User: I'm looking at a 66-residue minibinder modelled against a putative peroxiredoxin from Sphingomonadaceae, whose sequence here may be only one domain of the protein. How does the starting design sit on it?
Target sequence: MPDMRGLTVILTGTDPERFHAALSVAAAHAATGASTQIFLEGRAVVLLAERSPAPGDGDRHANGLPTLAEMREEATHLGVRLIACQGGMALAGLVIDALGPNVEAGGLVGLMTRLGDDRLVTL
Starting binder sequence: MTVRELMMKTIAEAPVTDEQRAILRQAAENAIRKNAEEIRKSDGEPETLRLFARIARLIIYLNVNG

Computed backbone of the complex, before any changes:
């Protein structure tokens, strides 16, 4: 394999449209075959428990584009790993089982320890 | 029809340049490799084909439209 740098996306805030954007960037990177993860920091972990459509999902559906739920499923199949901040889960009263499939729990120290030469992006 | 055949057909029909098409084929191969076990178990099943058709279209969209 080519020696491709990984990508780590730190997602902050609770905007489902920003989550869709993070998944899009991550999906594009993961499609190259390189290591890709999104770390949902702090309150952003509530986005993993969300079941409601994102505001833009109607337009996406009308144009044959993935909704937030579809983007999450498709990005995961492309190799995107989703990491929920343990501190954020505790503050939100969420356990890993409430966050849906393919979610790992983790912390910022662990993330930075494993970062290596990843490209690091905050959204 | 297999997942591989469906994805490669979708990419072959995409309105992209030959250079872009080569990139898309590699992305599809990467996706197939990452999902080899699921594909082996359920290849040809309608739900699996629908999922991987969506993945192929996503790859095309992300390459062309950003």
């Amino acid at each position: 394999m080519p020696d491709m740098r990984g990508l780590t996306v730190i997602l902050t805030g609770t905007d489902p449209e920003r989550f869709h954007a993070a998944l899009s960037v991550a999906a594009a990177h993961a499609a190259t075959g390189a290591s890709t993860q999104i770390f949902l920091e702090g309150r952003a972990v509530v986005l993993l428990a969300e079941r409601s459509p994102a505001p833009g999902d109607g337009d996406r559906h009308a144009n044959g584009l993935p909704t937030l739920a579809e983007m999450r499923e498709e990005a995961t199949h492309l190799g995107v790993r989703l990491i929920a901040c343990q501190g954020g889960m505790a503050l939100a009263g969420l356990v890993i089982d409430a966050l849906g499939p393919n979610v790992e729990a983790g912390g910022l120290v662990g993330l930075m320890t494993r970062l290596g030469d990843d490209r690091l992006v905050t959204l | 029809m297999t997942v591989r055949e469906l994805m490669m057909k979708t990419i072959a029909e995409a309105p992209v340049t030959d250079e872009q098409r080569a990139i898309l084929r590699q992305a599809a191969e990467n996706a197939i490799r990452k999902n080899a076990e699921e594909i082996r178990k359920s290849d040809g099943e309608p739900e699996t084909l629908r999922l991987f058709a969506r993945i192929a279209r996503l790859i095309i969209y992300l390459n062309v439209n950003g």

Advisor: In the model, two binder helices, the second and the third, lie against a target surface formed by three stretches: Ala27 to Thr32, Leu65 to Glu74, and His77 to Gly79. From the binder's helix 2, Ala27 rests on target Ala31, Asn30 hydrogen-bonds to the backbone of target Ala31 and Thr32, Lys34 covers target Leu78 and Gly79, Asn35 hydrogen-bonds to the backbone of target His77, and Glu38 hydrogen-bonds to that same histidine. From helix 3, Leu51, Ile55, Leu58, Ile59 and Leu62 supply greasy contacts, Tyr61 meets target Leu65, and Arg54 forms a salt bridge with target Glu73 and Glu74. Both the structures and the binding changes discussed here are a computer model's predictions; none of them has been observed in an experiment.

User: Start with Ala27Leu + Phe52Arg, one replacement on each binder helix. What consequence is predicted for binding to the target?

Advisor: Binding is predicted to become much weaker, so the starting design remains the template. Ala27 rests on target Ala31, and Phe52 only grazes target His77. With both replacements in place, the model no longer settles on a reliable placement, so the contacts cannot say which one does the harm.

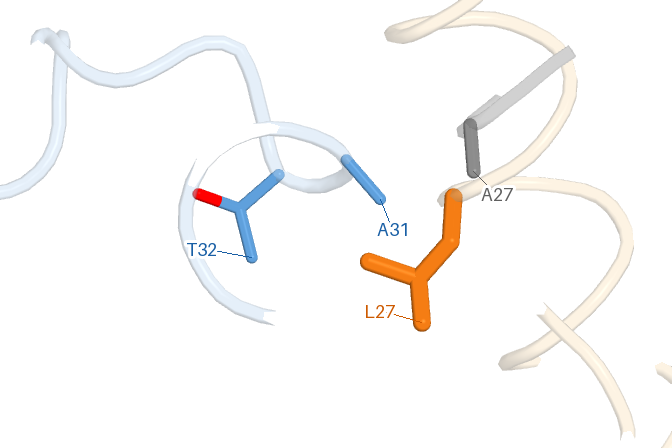
Ala27Leu on the binder beside target Ala31 and Thr32, with the old side chain in gray, the new one in orange and the target's residues in blue. Only one of the repeated predictions is pictured each time, with dashes for its possible hydrogen bonds; the text counts only contacts that most of the models share.

User: Next, Asn30Phe + Leu51Met. Would this be a stronger or a weaker candidate for binding the target?

Advisor: Weaker, by prediction, and the template stands. Asn30 gives up its hydrogen bonds to the backbone of target Ala31 and Thr32; Phe30 merely leans on target Thr32 and Gly33. Met51 keeps Leu51's contacts with target Glu73 and His77. A likely reason is that a nonpolar ring cannot replace the amide's hydrogen bonds, though the Leu51Met replacement may contribute too.

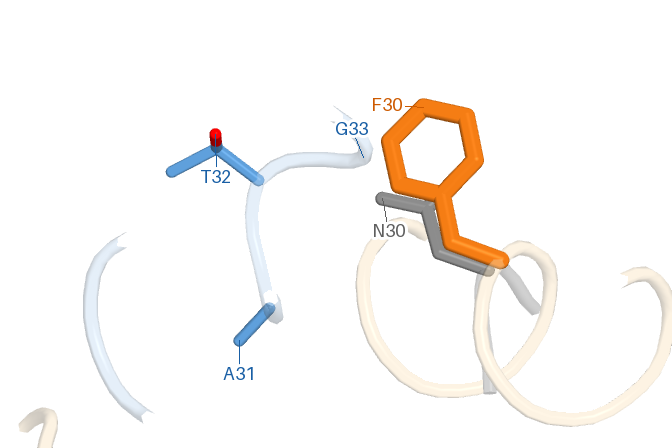
Asn30Phe on the binder near target Ala31, Thr32 and Gly33.

User: What about Ala31Glu, in the middle of the binder's helix 2? Is predicted binding enhanced?

Advisor: No, it is strongly diminished, and the template is unchanged. The binder's Ala31 makes only slight contact with target Leu78, and with Glu31 the model finds no dependable placement. The probable trouble is a larger, charged side chain at a tight spot facing a greasy leucine.

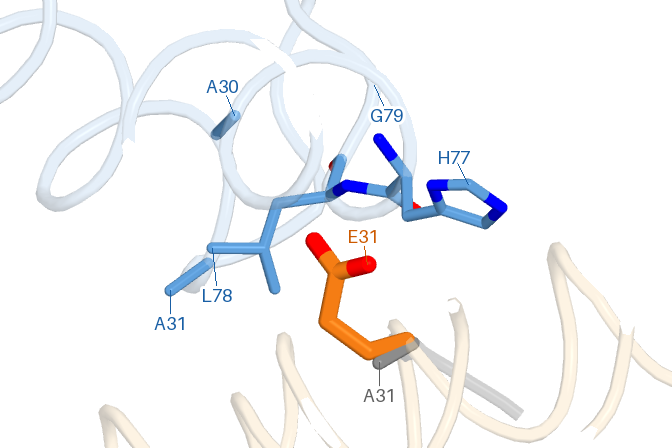
Ala31Glu laid onto the earlier design's pose, near target Ala30, Ala31, His77, Leu78 and Gly79.

User: Now Asn30Tyr + Asn35Ser, both on helix 2. Is this design predicted to bind the target more poorly than the template?

Advisor: Yes, much more poorly, so the template stays. In the template, both asparagines hydrogen-bond to the target's backbone, Asn30 at Ala31 and Thr32 and Asn35 at His77. The variant has no trustworthy pose, so its new contacts cannot be read. Disturbing two polar anchors together may be the cause, but the design does not separate them.

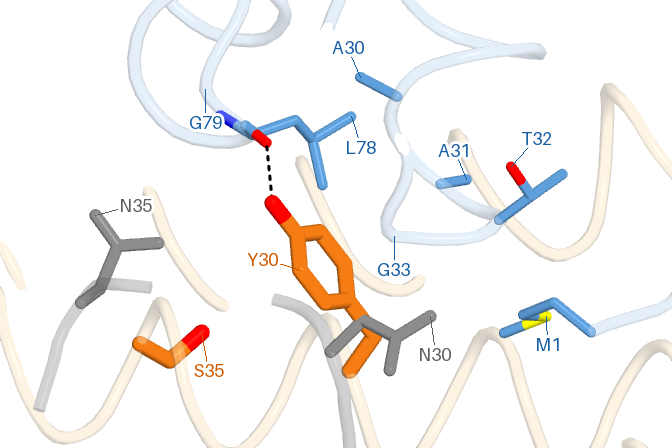
Asn30Tyr and Asn35Ser on the binder, with target Ala31, Thr32, Gly33, Leu78 and Gly79 among the residues drawn.

User: Then Asn35Glu alone. What consequence is expected for binding?

Advisor: Binding is expected to become much weaker, and the template is kept. Asn35 both hydrogen-bonds to the backbone of target His77 and packs against that residue. With Glu35 the model loses its confidence in where the binder sits. Glutamate is longer and negatively charged, which probably suits this spot less well than a compact, neutral amide.

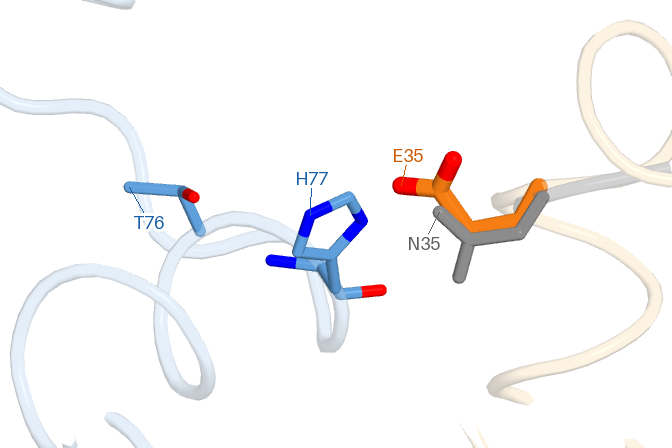
Asn35Glu on the binder next to target Thr76 and His77.

User: Consider Ala27Arg + Asn65His, the second near the binder's C-terminus. Would it be a stronger or a weaker candidate?

Advisor: Stronger, the model predicts, and this design becomes the template. Where Ala27 touches only target Ala31, Arg27 reaches both Ala31 and Thr32. Residue 65 has no steady contact with the target as either asparagine or histidine. The longer reach of arginine is a plausible source of the gain, but the two replacements arrive together, so the credit is not yet settled.

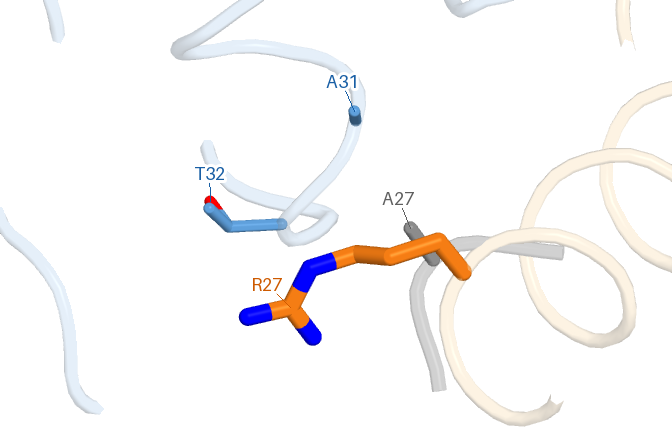
Ala27Arg on the binder alongside target Ala31 and Thr32.

User: On that template, try Lys34Arg + Ile59Leu. Is predicted binding to the target enhanced?

Advisor: Yes, enhanced, and both replacements are carried forward. Arg34 keeps lysine's contacts with target Leu78 and Gly79, and Leu59 keeps isoleucine's contact with target Leu78. Meanwhile, Asn30 loses its hydrogen bond to the backbone of target Ala31. Both exchanges preserve the character of the side chain, positive at 34 and greasy at 59, but the listed contacts do not explain the improvement.

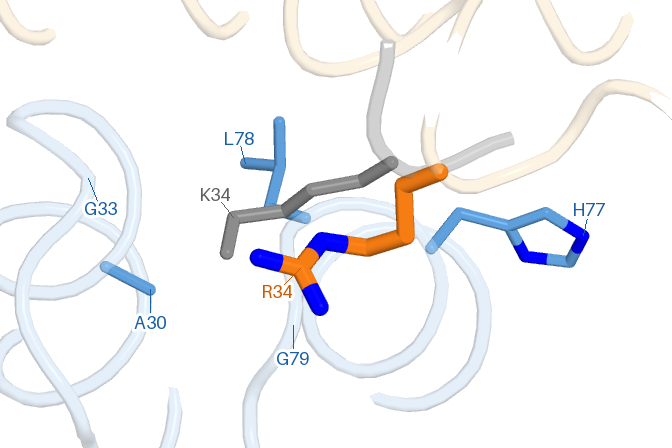
Lys34Arg on the binder near target Ala30, Gly33, His77, Leu78 and Gly79.

User: Next comes Arg34Ala + Arg54His, which alters an arginine on each helix. Is this predicted to be a poorer binder than the template?

Advisor: Yes, a much poorer one, so both arginines stay. Ala34 no longer reaches target Leu78 and Gly79. His54 retains a hydrogen bond to target Glu74 but gives up the salt bridge with Glu73 and Glu74, and Leu58 also loses its contact with Glu74. Less positive charge facing an acidic patch is a reasonable explanation, though the shares of the two replacements are unknown.

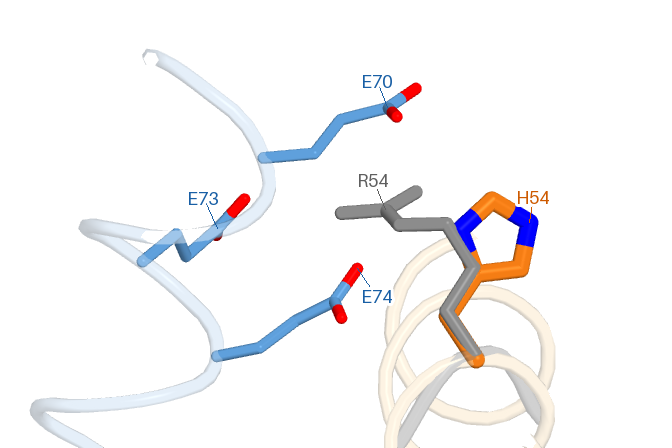
Arg54His on the binder facing target Glu70, Glu73 and Glu74.

User: Now Arg27Ser, on its own. What does it do to predicted binding?

Advisor: Binding is predicted to become much weaker, and Arg27 is retained. Arg27 packs against target Ala31 and Thr32; with Ser27 the model has no reliable pose. Serine is probably too short to make up for arginine's reach. Because this design changes position 27 alone, it supports the idea that Arg27 matters in the current template, although it tests serine rather than the original alanine.

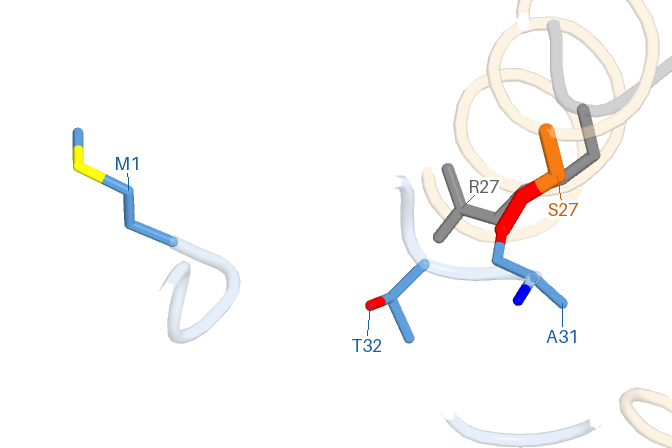
Arg27Ser on the binder near target Met1, Ala31 and Thr32.

User: How about Asn63Leu, toward the end of helix 3? Would it be a stronger or a weaker candidate?

Advisor: Stronger, according to the prediction, and Leu63 joins the template. Neither the asparagine nor the leucine makes a steady contact with the target, so the interface offers no explanation. The benefit may be indirect, but the contacts cannot show how.

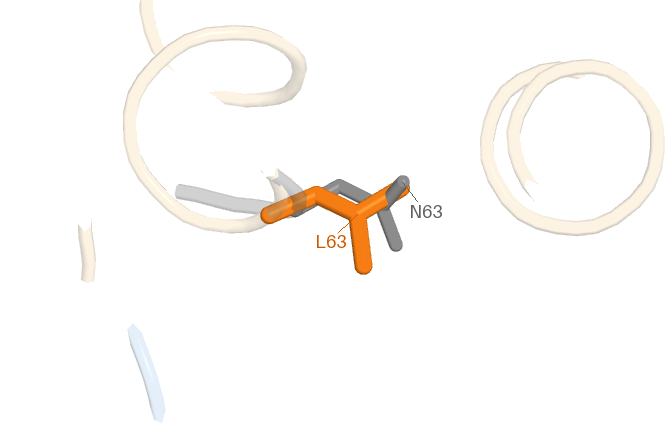
Asn63Leu on the binder, with no target residue close enough to be drawn.

User: Take Glu38His + Phe52Ala next. Does the model expect enhanced binding?

Advisor: No, it expects binding to be greatly diminished, and the template does not change. Glu38 hydrogen-bonds to target His77, while His38 has no steady contact with the target. Phe52's light touch on the same target histidine also disappears with alanine. Losing the acidic partner of target His77 is a likely contributor, but both replacements remove something there, so neither can be singled out.

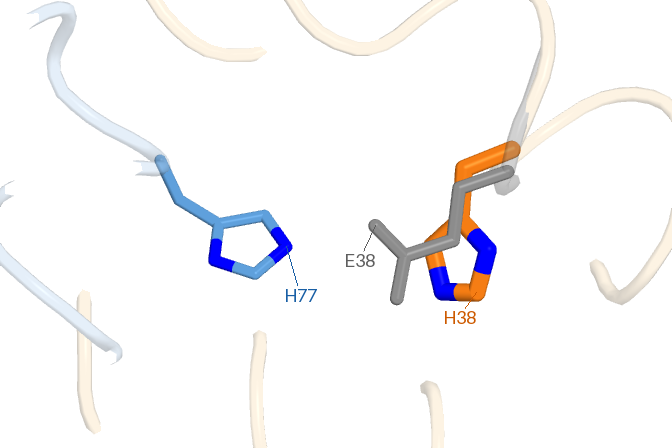
Glu38His on the binder beside target His77.

User: Try Asn35His, another replacement at position 35. Is it a poorer predicted binder than the template?

Advisor: Yes, far poorer, so Asn35 stays. Yet His35 still hydrogen-bonds to the backbone of target His77 and still packs against it, just as asparagine does. The contacts therefore do not account for the drop. It is a useful caution: keeping the same listed partners does not guarantee an equally good predicted fit.

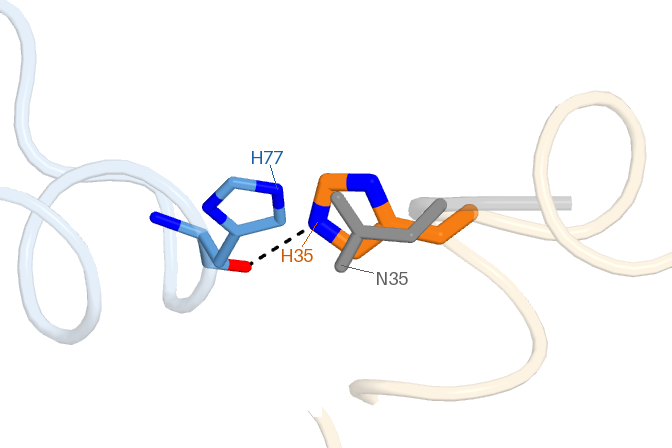
Asn35His on the binder next to target His77.

User: Then Leu58Met, a swap of one greasy side chain for another on helix 3. What is the predicted consequence?

Advisor: Binding is predicted to become much weaker, and Leu58 is kept. Leu58 packs against target Met71 and Glu74. Met58 holds on to both and also touches target Ala27 and Leu78, so contacts alone would suggest the opposite result. They leave this one unexplained; the model simply favors leucine over methionine here.

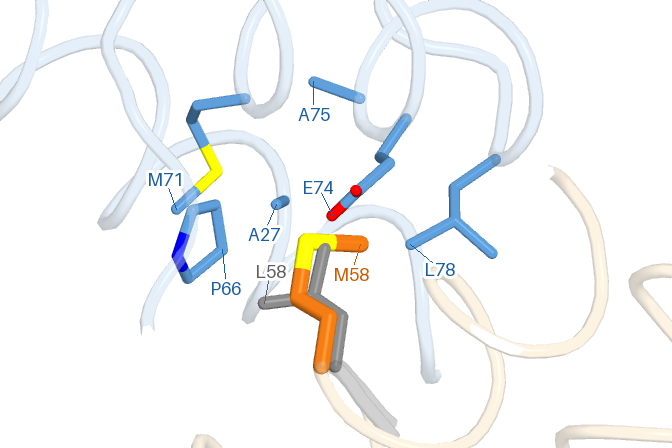
Leu58Met on the binder among target Ala27, Pro66, Met71, Glu74, Ala75 and Leu78.

User: What of Ala31Asp + Leu58His? Is that a stronger or a weaker candidate for binding the target?

Advisor: Weaker by a wide margin, the model suggests, and the template holds. The binder's Ala31 lightly meets target Leu78, and Leu58 packs against target Met71 and Glu74. With both replaced, no dependable pose emerges. Placing polar or charged groups at two largely greasy contacts is the likely problem, but this design cannot divide the blame.

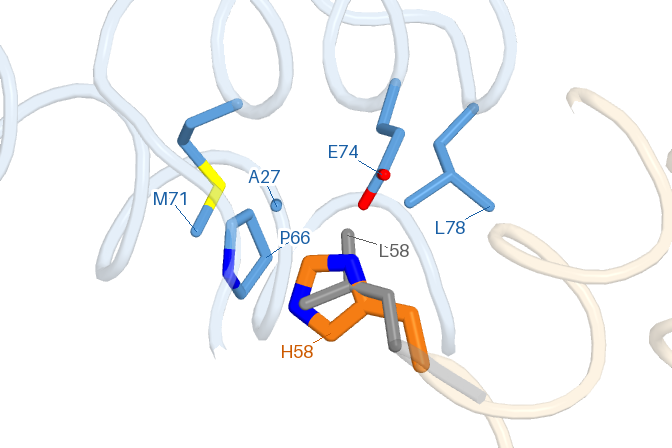
Leu58His on the binder near target Ala27, Pro66, Met71, Glu74 and Leu78.

User: Now Tyr61Ser, further along helix 3. Is predicted binding enhanced?

Advisor: No, it is essentially unaltered, and the template keeps Tyr61. The tyrosine packs against target Leu65, whereas Ser61 has no steady contact with the target. Since removing the ring costs almost nothing in the prediction, that contact probably contributes little.

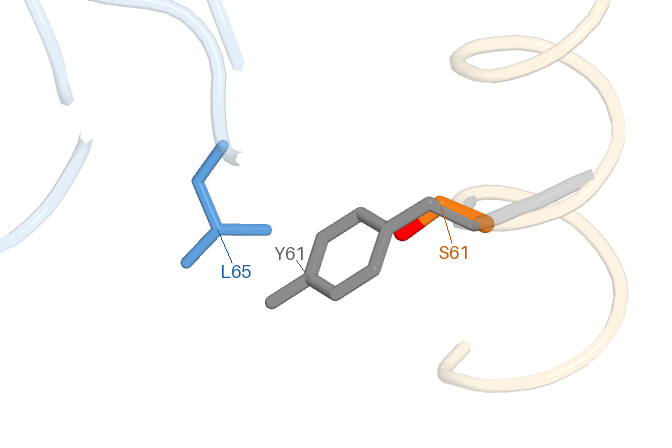
Tyr61Ser on the binder near target Leu65.

User: And Ile55Arg + Tyr61Leu? Is this predicted to be a poorer binder than the template?

Advisor: Yes, much poorer, and the template remains. Ile55 packs against target Glu74, His77 and Leu78, and Tyr61 against Leu65; the variant's pose is too uncertain to read. Because Tyr61Ser is tolerated, the charged arginine in place of greasy Ile55 looks the likelier culprit, although Ile55Arg is not tested alone.

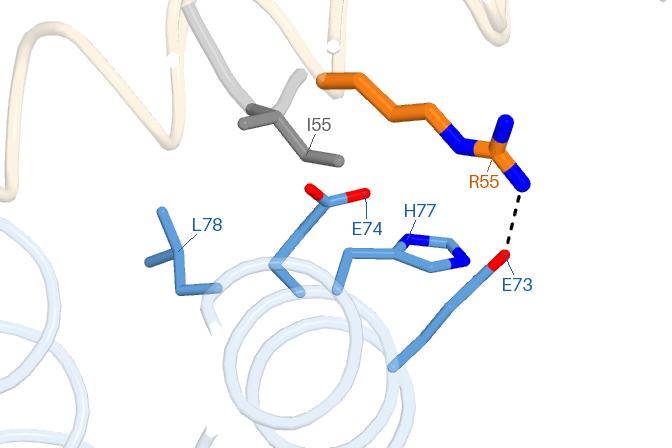
Ile55Arg on the binder among target Glu73, Glu74, His77 and Leu78.

User: Next, Arg34Tyr + Leu51Val. What consequence is predicted for binding?

Advisor: Binding is predicted to become weaker, and the template stays as it is. Arg34 packs against target Leu78 and Gly79; Tyr34 keeps Gly79, drops Leu78 and picks up His77. Val51 retains leucine's contacts with target Glu73 and His77, and Phe52 gains one with His77. Tyrosine's lack of positive charge may explain part of the loss, but the smaller Val51 could also matter.

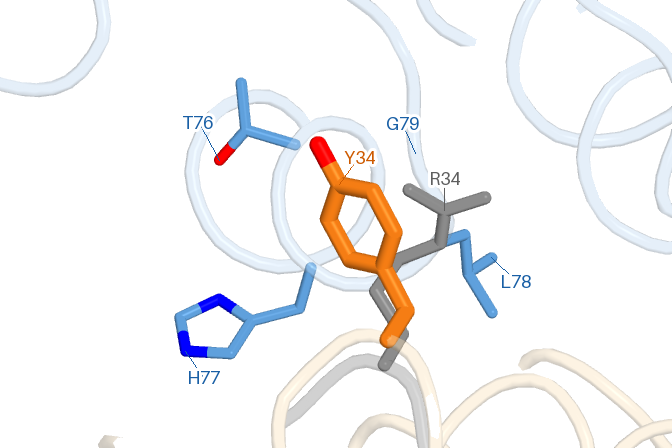
Arg34Tyr on the binder near target Thr76, His77, Leu78 and Gly79.

User: Consider Leu51Ile + Leu59Glu, both on helix 3. Would it be a stronger or a weaker candidate?

Advisor: Much weaker, by prediction, so neither replacement is adopted. Leu51 packs against target Glu73 and His77, and Leu59 against target Ala31 and Leu78. With both changed, the model cannot place the binder reliably. A negative charge at 59, where the target is greasy, is the more obvious suspect, but the pair is never separated.

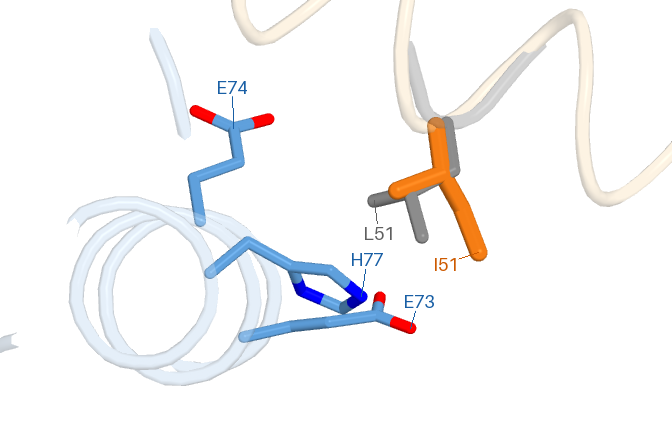
Leu51Ile on the binder near target Glu73, Glu74 and His77.

User: Which design is best overall, then, and how does it differ from the start?

Advisor: The best is the template that gained Asn63Leu. Relative to the start it carries Ala27Arg, Lys34Arg, Ile59Leu, Asn63Leu and Asn65His, and it is predicted to bind far better, through a confidently modelled interface.
Final binder sequence: MTVRELMMKTIAEAPVTDEQRAILRQRAENAIRRNAEEIRKSDGEPETLRLFARIARLLIYLLVHG

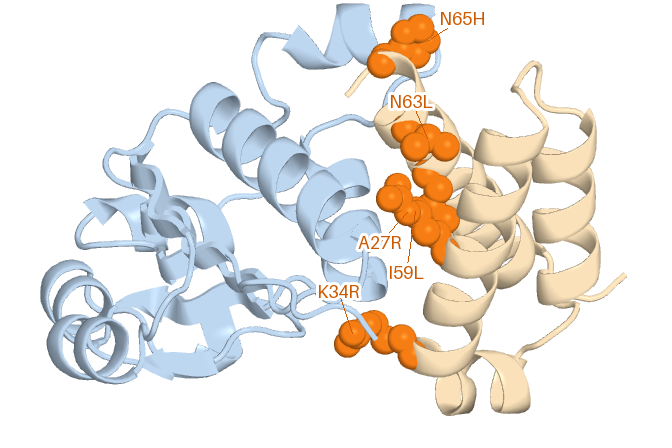
The whole final complex, with the target in pale blue, the binder in pale orange and the side chains that differ from the start shown as orange spheres.

User: What does this target want from a binder?

Advisor: The predictions favor a greasy stripe on helix 3 flanked by well-placed polar and charged groups. Leu51, Ile55, Leu58, Leu59 and Leu62 form the stripe. Leu58 is the clearest case, since even methionine alone is much worse; charge at 55 or 59 appears only in failing pairs, and Leu62 is untested.

Around the stripe, the predictions favor arginine at 54, facing target Glu70, Glu73 and Glu74, and at 34, over Leu78 and Gly79, although the losses at both positions come from paired replacements. At 27 they favor a long arginine: serine alone is much worse, and leucine fails in a pair. Asn35 looks especially demanding, as glutamate and histidine each fail alone, the latter despite keeping its contacts. Glu38 appears worth keeping for target His77, with the doubt that its only test is paired.

The binder's Ala31 should stay small and uncharged: glutamate fails alone, and aspartate in a pair. Aromatic rings at Asn30 also do poorly, but only in pairs, and Asn30 is no longer a listed contact in the final design. Position 61 is forgiving, at least toward serine. Finally, Leu63 improves the prediction without steadily touching the target, so positions outside the interface deserve attention too.